# Fitting a minibinder to an acidic loop of a DUF3558 protein

An isoleucine flanked by two aspartates marks this site on a DUF3558 domain-containing protein from Amycolatopsis, placing a greasy side chain between two negative charges. All structures and binding effects described here were computed, and none was measured.

Target sequence: MQPAANGPADACASATKARLEAALKADKQLSRSLLVDSKGLQRIKCVAPWAFAHFSNDIDGGNVLFAYRNGTWIAQTGGTGDLCEKVPVAIAAKLCYQD

Starting binder: MRYREKAERVYERVSRARSDEERKREMREISREFRELERSRDPRDREFARLFQEFKREFILILRAGAGSEEILRALEAFLAKARRVDQ

Structure prediction before any mutation:
Amino acid sequence: MQPAANGPADACASATKARLEAALKADKQLSRSLLVDSKGLQRIKCVAPWAFAHFSNDIDGGNVLFAYRNGTWIAQTGGTGDLCEKVPVAIAAKLCYQD
Amino acid sequence: MRYREKAERVYERVSRARSDEERKREMREISREFRELERSRDPRDREFARLFQEFKREFILILRAGAGSEEILRALEAFLAKARRVDQ
Repeated sequence: MQPAANGPADACASATKARLEAALKADKQLSRSLLVDSKGLQRIKCVAPWAFAHFSNDIDGGNVLFAYRNGTWIAQTGGTGDLCEKVPVAIAAKLCYQD
Repeated sequence: MRYREKAERVYERVSRARSDEERKREMREISREFRELERSRDPRDREFARLFQEFKREFILILRAGAGSEEILRALEAFLAKARRVDQ
């Protein structure tokens, strides 16, 4: 059985804590505004090409949305507001709003 | 309620706290109270929420730097001044 190369399943396999944290750090404006504490990203979810993770800071926390583009994860937006306005509804239901 | 009054409540709660842990606890509660403003259809609510997020970031940086209550008070005063302009 051949694994699904270059498809959405490959994207989620790469949606690891380390890679998503690197993607967030690469967006200096976003990472500076969120002030993620030493626990980093937590409770990572992926529904390709999207990933969603929780963070905490010294006061509270929020979430970060990532999109898989051109073979890499790119931080899109983060905070406590509605991050998933641009995410297709069926995906957002599983990724952003699921309890 | 007017945005100045919301900011004055923040000032009161944070400035009367006697330790960094108490200040963080107050900020956590305030942040929870203002969370709905981030999603509000009212652009003034969203602008006030953005100003509070700016203050929260500054507050965190002040705490991480180990700075004293004077810097927190200056940040509170700046936030209050900005919040008054949302009323206008």

The 88-residue binder laid its second and third helices against that loop, the target's Asp58, Ile59 and Asp60, and also reached the target's Ser33, Leu35 and Thr80. Each round made substitutions in the template, the best design up to that point.

## Round 1

F59L + I60R altered helix 3, where Phe59 touched the target's Ile59 and Ile60 lay against the target's Leu35, Asn57, Asp58 and Ile59. The result was a large predicted loss, with no reliable placement of the binder. Forcing a charge between two hydrophobic target residues was probably costly, though the smaller leucine may have contributed.

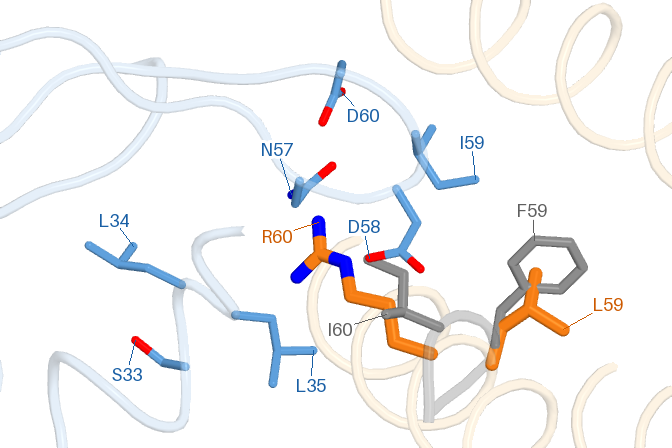
I60R and F59L are laid onto the earlier pose near target Leu35 and Ile59, with old side chains gray, new ones orange and target residues blue. These views use one predicted model apiece and draw its polar contacts as dashes; some don't hold up in repeat predictions, and the text doesn't count them.

## Round 2

M27L + Q53N changed a helix 2 methionine resting on the target's Ile59 and a helix 3 glutamine with no lasting contact. Predicted binding held level, and the template stayed. Leucine still met Ile59, suggesting that either hydrophobic side chain could serve.

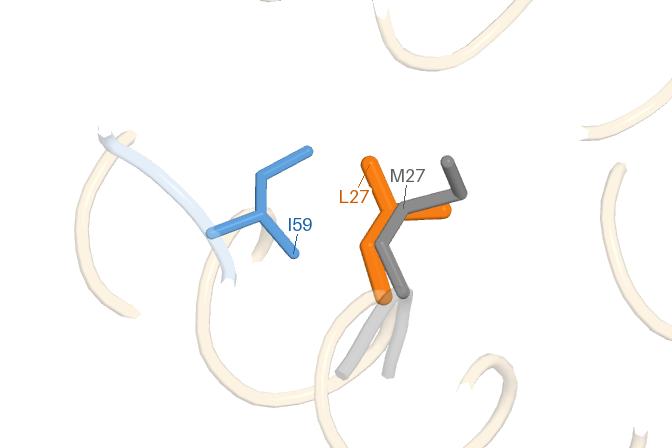
M27L is shown beside target Ile59.

## Round 3

Q53G + R64K replaced that glutamine and helix 3's Arg64, which paired with the target's Asp58 and hydrogen-bonded to its Leu35 backbone. The modelled interface deteriorated sharply, leaving no trustworthy pose. Lysine may not reproduce arginine's spread of hydrogen bonds, and glycine can destabilize a helix.

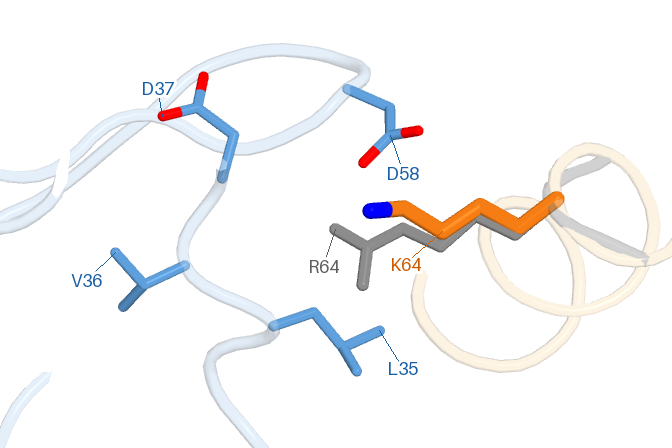
R64K is overlaid on the earlier pose near target Leu35 and Asp58.

## Round 4

In S31N + R57W, the outgoing Ser31 of helix 2 hydrogen-bonded to the target's Asp60, while Arg57 of helix 3 touched its Ser33 and Leu35. This variant was expected to be a much weaker binder. Asparagine kept the bond, but tryptophan met only Leu35, perhaps being too bulky to settle against Ser33.

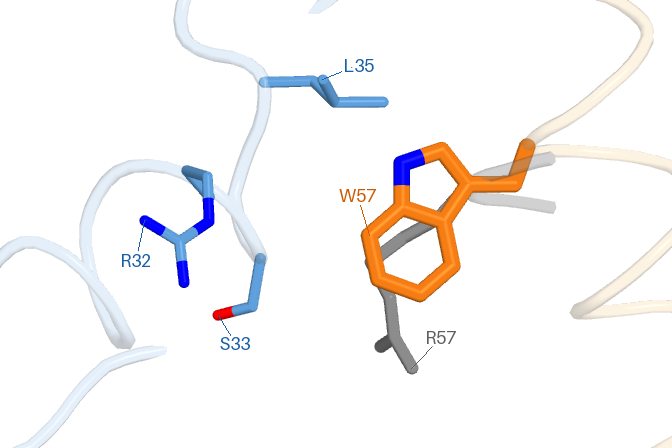
R57W is shown with target Arg32, Ser33 and Leu35.

## Round 5

L51V + R57I revisited Arg57 and changed Leu51, which had no regular target contact. The modelled interface improved, and this became the template. Isoleucine covered the target's Ser33 and Leu35, plausibly suiting the leucine better than a charged side chain had. The binder's Gln53 gained a hydrogen bond to the Ser33 backbone, and its Arg28 switched backbone partners from target Ile59 to Asp58.

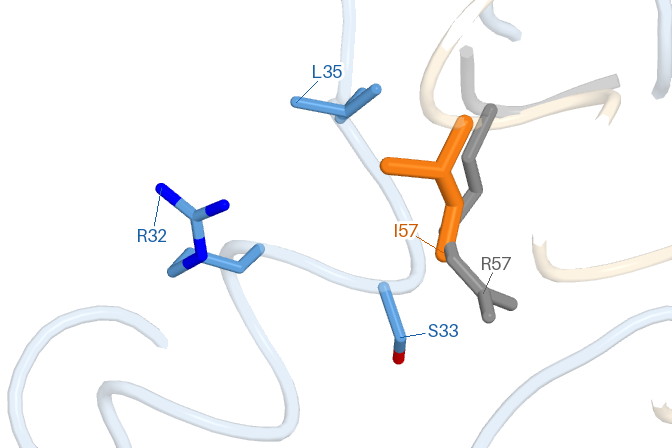
R57I appears alongside target Arg32, Ser33 and Leu35.

## Round 6

R46K + A67K changed a helix 3 residue and a loop residue, neither in steady contact. Predicted binding was essentially unchanged, so neither was kept. Lys46 formed a salt bridge with the target's Glu85, but the binder's Arg39 left the target's Asp82, possibly offsetting it.

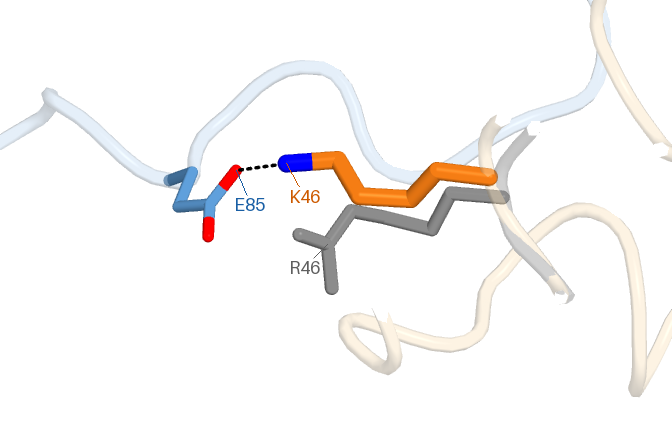
R46K faces target Glu85, with the old binder laid onto the new pose.

## Round 7

S19T + K24L + L37I + R46K involved just one residue at the interface, Lys24 of helix 2, which grazed the target's Asp58. A predicted gain carried all four forward. Leu24 settled against Asp58, Lys46 paired with the target's Glu85, and the binder's unchanged Arg41 bridged to both Asp82 and Glu85. Fuller use of this second acidic patch may have helped, although R46K had brought no gain in round 6.

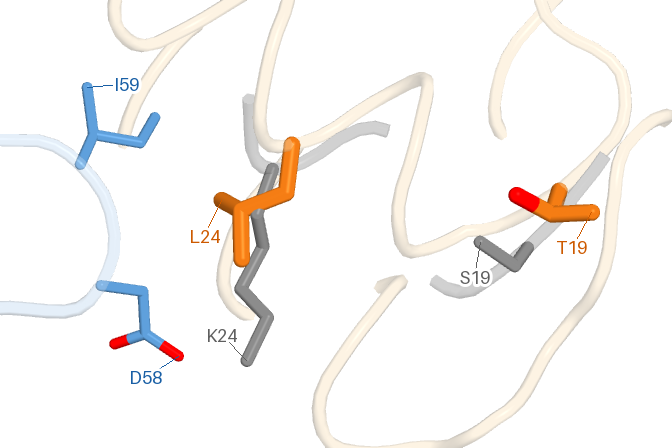
K24L and S19T are shown with target Asp58 and Ile59.

## Round 8

R39A + K56R + I60V + L61F replaced Arg39, on the target's Gly81; Lys56, spanning its Ile59 and Asp60; Ile60, between its Leu35 and the loop; and Leu61, on Leu35. The modelled interface deteriorated badly. Arg56 and Phe61 added contacts with target Thr80 and Arg32, respectively, but alanine lost Gly81 and valine lost Asn57. Thinner packing may have outweighed the additions.

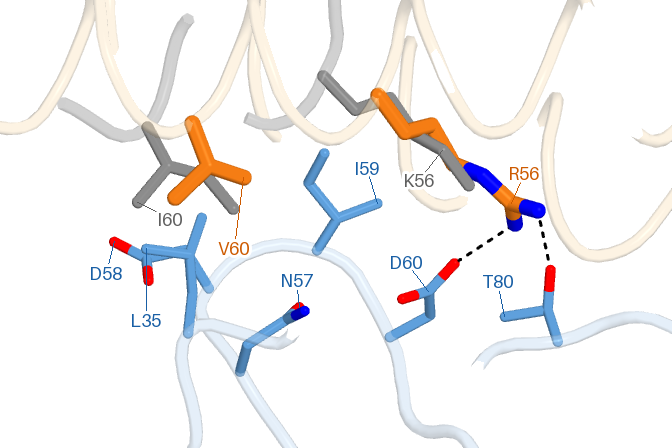
I60V and K56R are shown near target Leu35, Asn57, Ile59, Asp60 and Thr80.

## Round 9

L24K + K56M reversed the leucine on the target's Asp58 and replaced the lysine paired with its Asp60. A far weaker binder was predicted. Methionine still touched the target's Ile59 but could not form the salt bridge, a likely cost. Lys24 shifted to Ile59, and the binder's Gln53 lost its backbone bond.

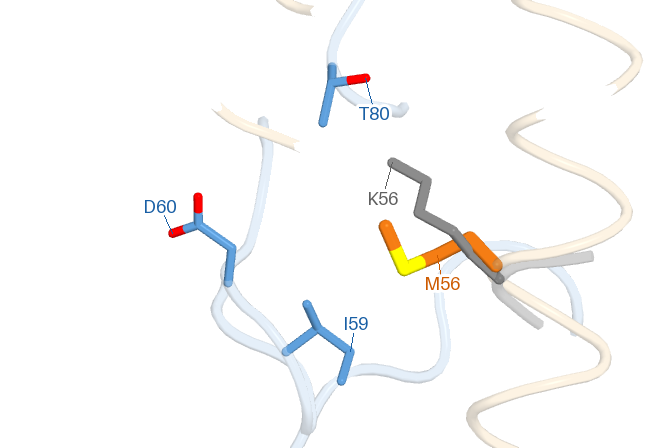
K56M is drawn with target Ile59, Asp60 and Thr80.

## Round 10

E36K + Q53D + I57V + R64Y changed the noncontacting Glu36, Gln53 and Ile57 at the target's Ser33, and Arg64 at its Asp58. The predicted loss was large. Valine kept its neighbors, but Asp53 lost the backbone bond and Tyr64 offered only a neutral hydrogen bond to Asp58. The binder's Arg35 also left target Asp60, so poorer charge pairing was a plausible cause.

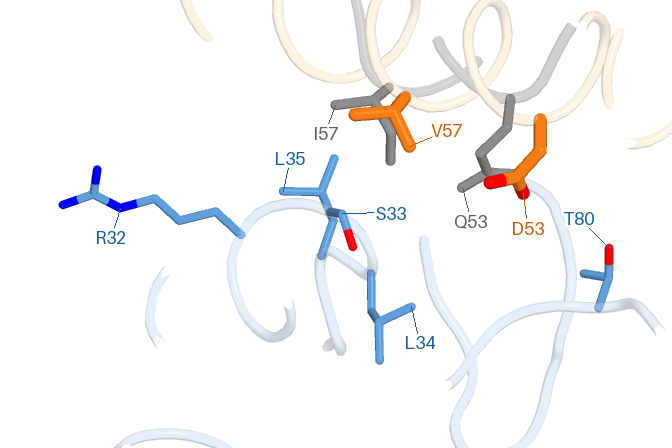
I57V and Q53D are shown with target Ser33, Leu35 and Thr80.

## Round 11

R9E + D45H altered helices 1 and 3 at positions without steady target contact. The variant was expected to be a stronger binder and became the template. Neither new residue engaged the target, so the contacts did not explain the gain.

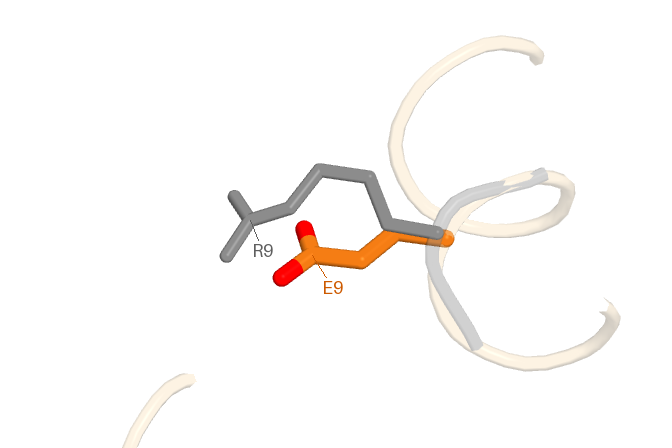
R9E is shown with no target residue close enough to draw.

## Round 12

K56R + R64Q changed the salt-bridge partners of the target's Asp60 and Asp58, respectively. The modelled interface deteriorated greatly. Arg56 preserved its bridge, whereas Gln64 scarcely reached Asp58. That missing charge pair was the likelier cause, though a cost from Arg56 could not be excluded.

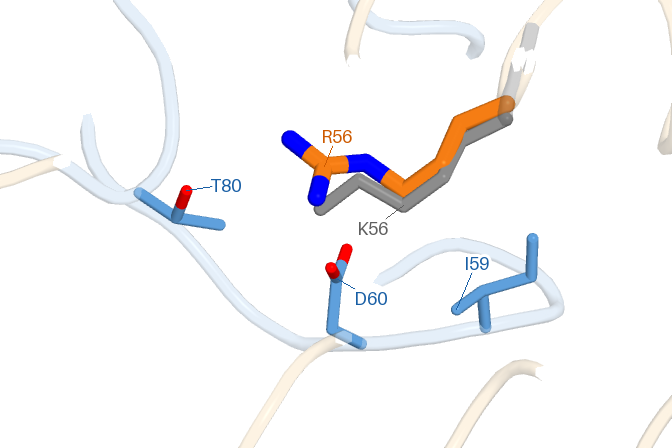
K56R sits beside target Ile59, Asp60 and Thr80.

## Round 13

R35K + E38V targeted helix 2, where Arg35 paired with the target's Asp60 and touched its Thr80, and Glu38 hydrogen-bonded to Thr80. A large predicted loss followed. Lysine held no contact despite its charge, suggesting that arginine's reach mattered. Valine touched Thr80 but could not supply the hydrogen bond.

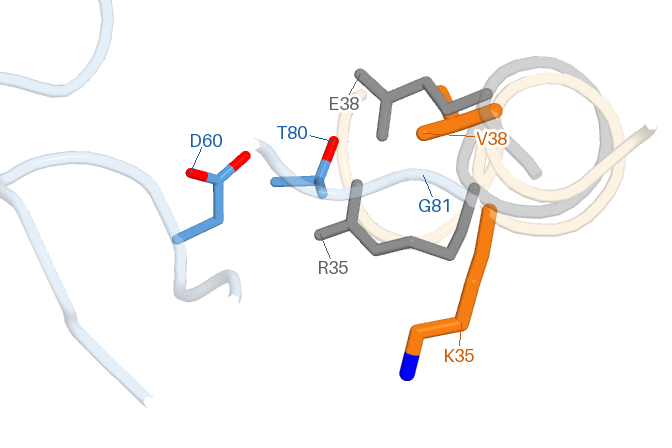
E38V and R35K are shown with target Asp60, Thr80 and Gly81.

## Round 14

R35H + I57Y replaced Arg35 again, along with the isoleucine covering the target's Ser33, Leu34 and Leu35. The variant was expected to bind far more weakly. Histidine lost both Asp60 and Thr80, while tyrosine traded target Leu34 for Arg32. As in round 4, an aromatic ring may have fitted poorly, though the lost salt bridge could equally be responsible.

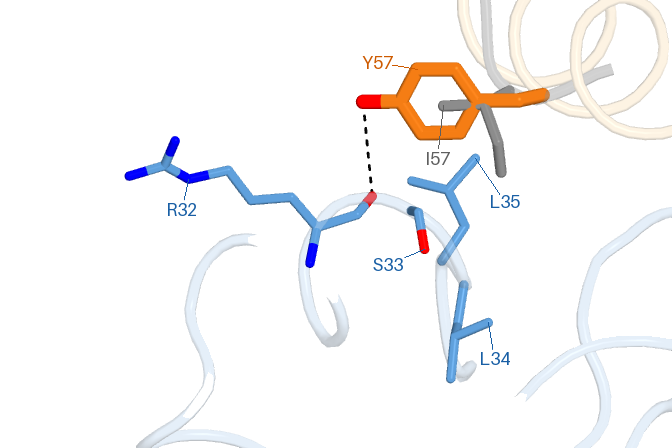
I57Y is drawn against target Arg32, Ser33, Leu34 and Leu35.

## Round 15

M27I + R28F + R41Q + K56Q changed three residues surrounding the target's Ile59, plus Arg41, which bound its Asp82, Glu85 and Tyr97. The predicted loss was severe, and no dependable pose emerged. Removing three positive charges opposite an acidic surface probably contributed.

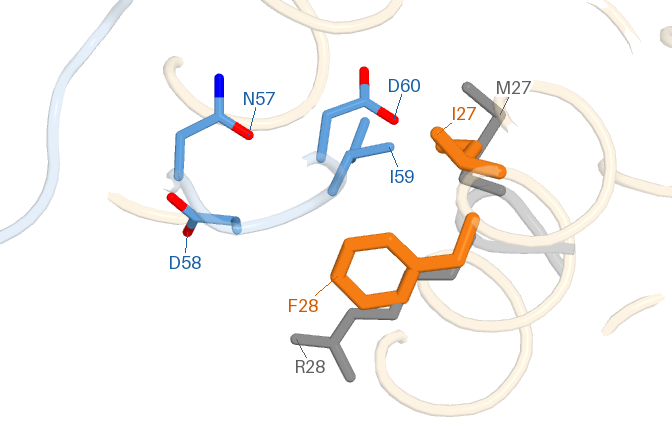
R28F and M27I are laid onto the earlier pose beside target Asn57, Asp58, Ile59 and Asp60.

## Round 16

R35Q + R64N neutralized the arginines paired with the target's Asp60 and Asp58. The modelled interface deteriorated. Gln35 made no lasting contact and Asn64 only brushed Asp58, suggesting that shorter, uncharged amides could not stand in for these salt bridges.

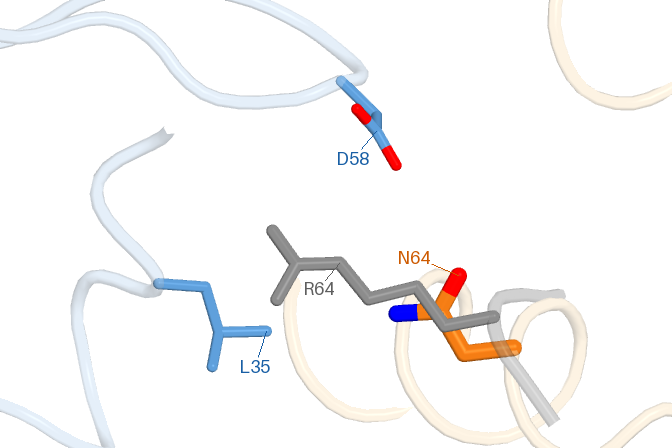
R64N appears near target Leu35 and Asp58.

## Round 17

L24I + K46R + Q53E + I57R changed Leu24 on the target's Asp58, Lys46 at its Glu85, and Gln53 and Ile57 at its Ser33. A weaker binder was predicted. Arg46 kept the bridge, but Ile24 made only glancing contact and Arg57 exchanged target Leu34 for a backbone bond to Arg32. Glu53 bonded to the target's Thr80 yet approached its Asp60, where like charges probably repelled.

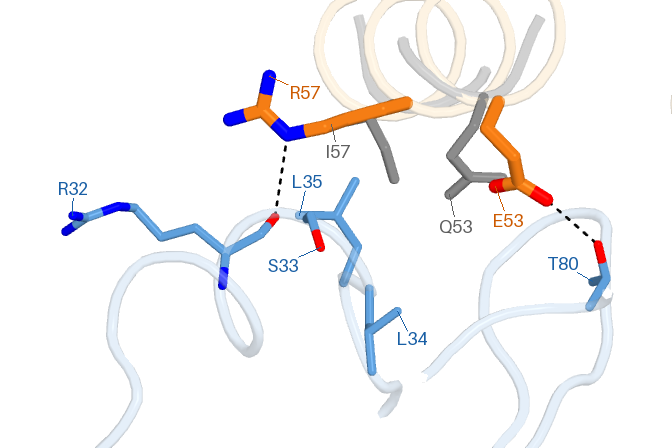
I57R and Q53E are shown with target Arg32, Ser33, Leu35 and Thr80.

## What this target wants from a binder

The best design came from round 11 and carried R9E + S19T + K24L + L37I + D45H + R46K + L51V + R57I. It was expected to be a much stronger binder than the start, with a confidently modelled interface.

Final binder: MRYREKAEEVYERVSRARTDEERLREMREISREFREIERSRDPRHKEFARVFQEFKIEFILILRAGAGSEEILRALEAFLAKARRVDQ

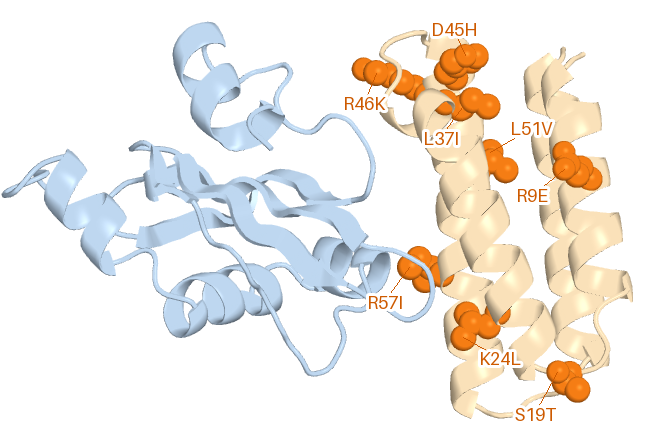
The final complex shows the target in pale blue and the binder in pale orange, with side chains that differ from the start as orange spheres.

Because substitutions always came in groups, individual preferences remain inferences. The predictions favor a hydrophobic center: Met27 (or leucine), Phe59 and Ile60 around the target's Ile59, with Ile57, Ile60 and Leu61 over its Leu35, and Leu24 at the edge.

Around that center, they favor positive partners for the target's acids: Arg64 for Asp58, Arg35 and Lys56 for Asp60, Arg41 for Asp82 and Glu85, and Lys46 for Glu85. The binder's Arg28, Ser31, Glu38 and Gln53 supply hydrogen bonds.

The predictions argue against a charge at binder position 60, an aromatic ring at 57, an acid at 53, and any of the tested replacements for Arg35, Lys56 or Arg64, even those that keep the charge.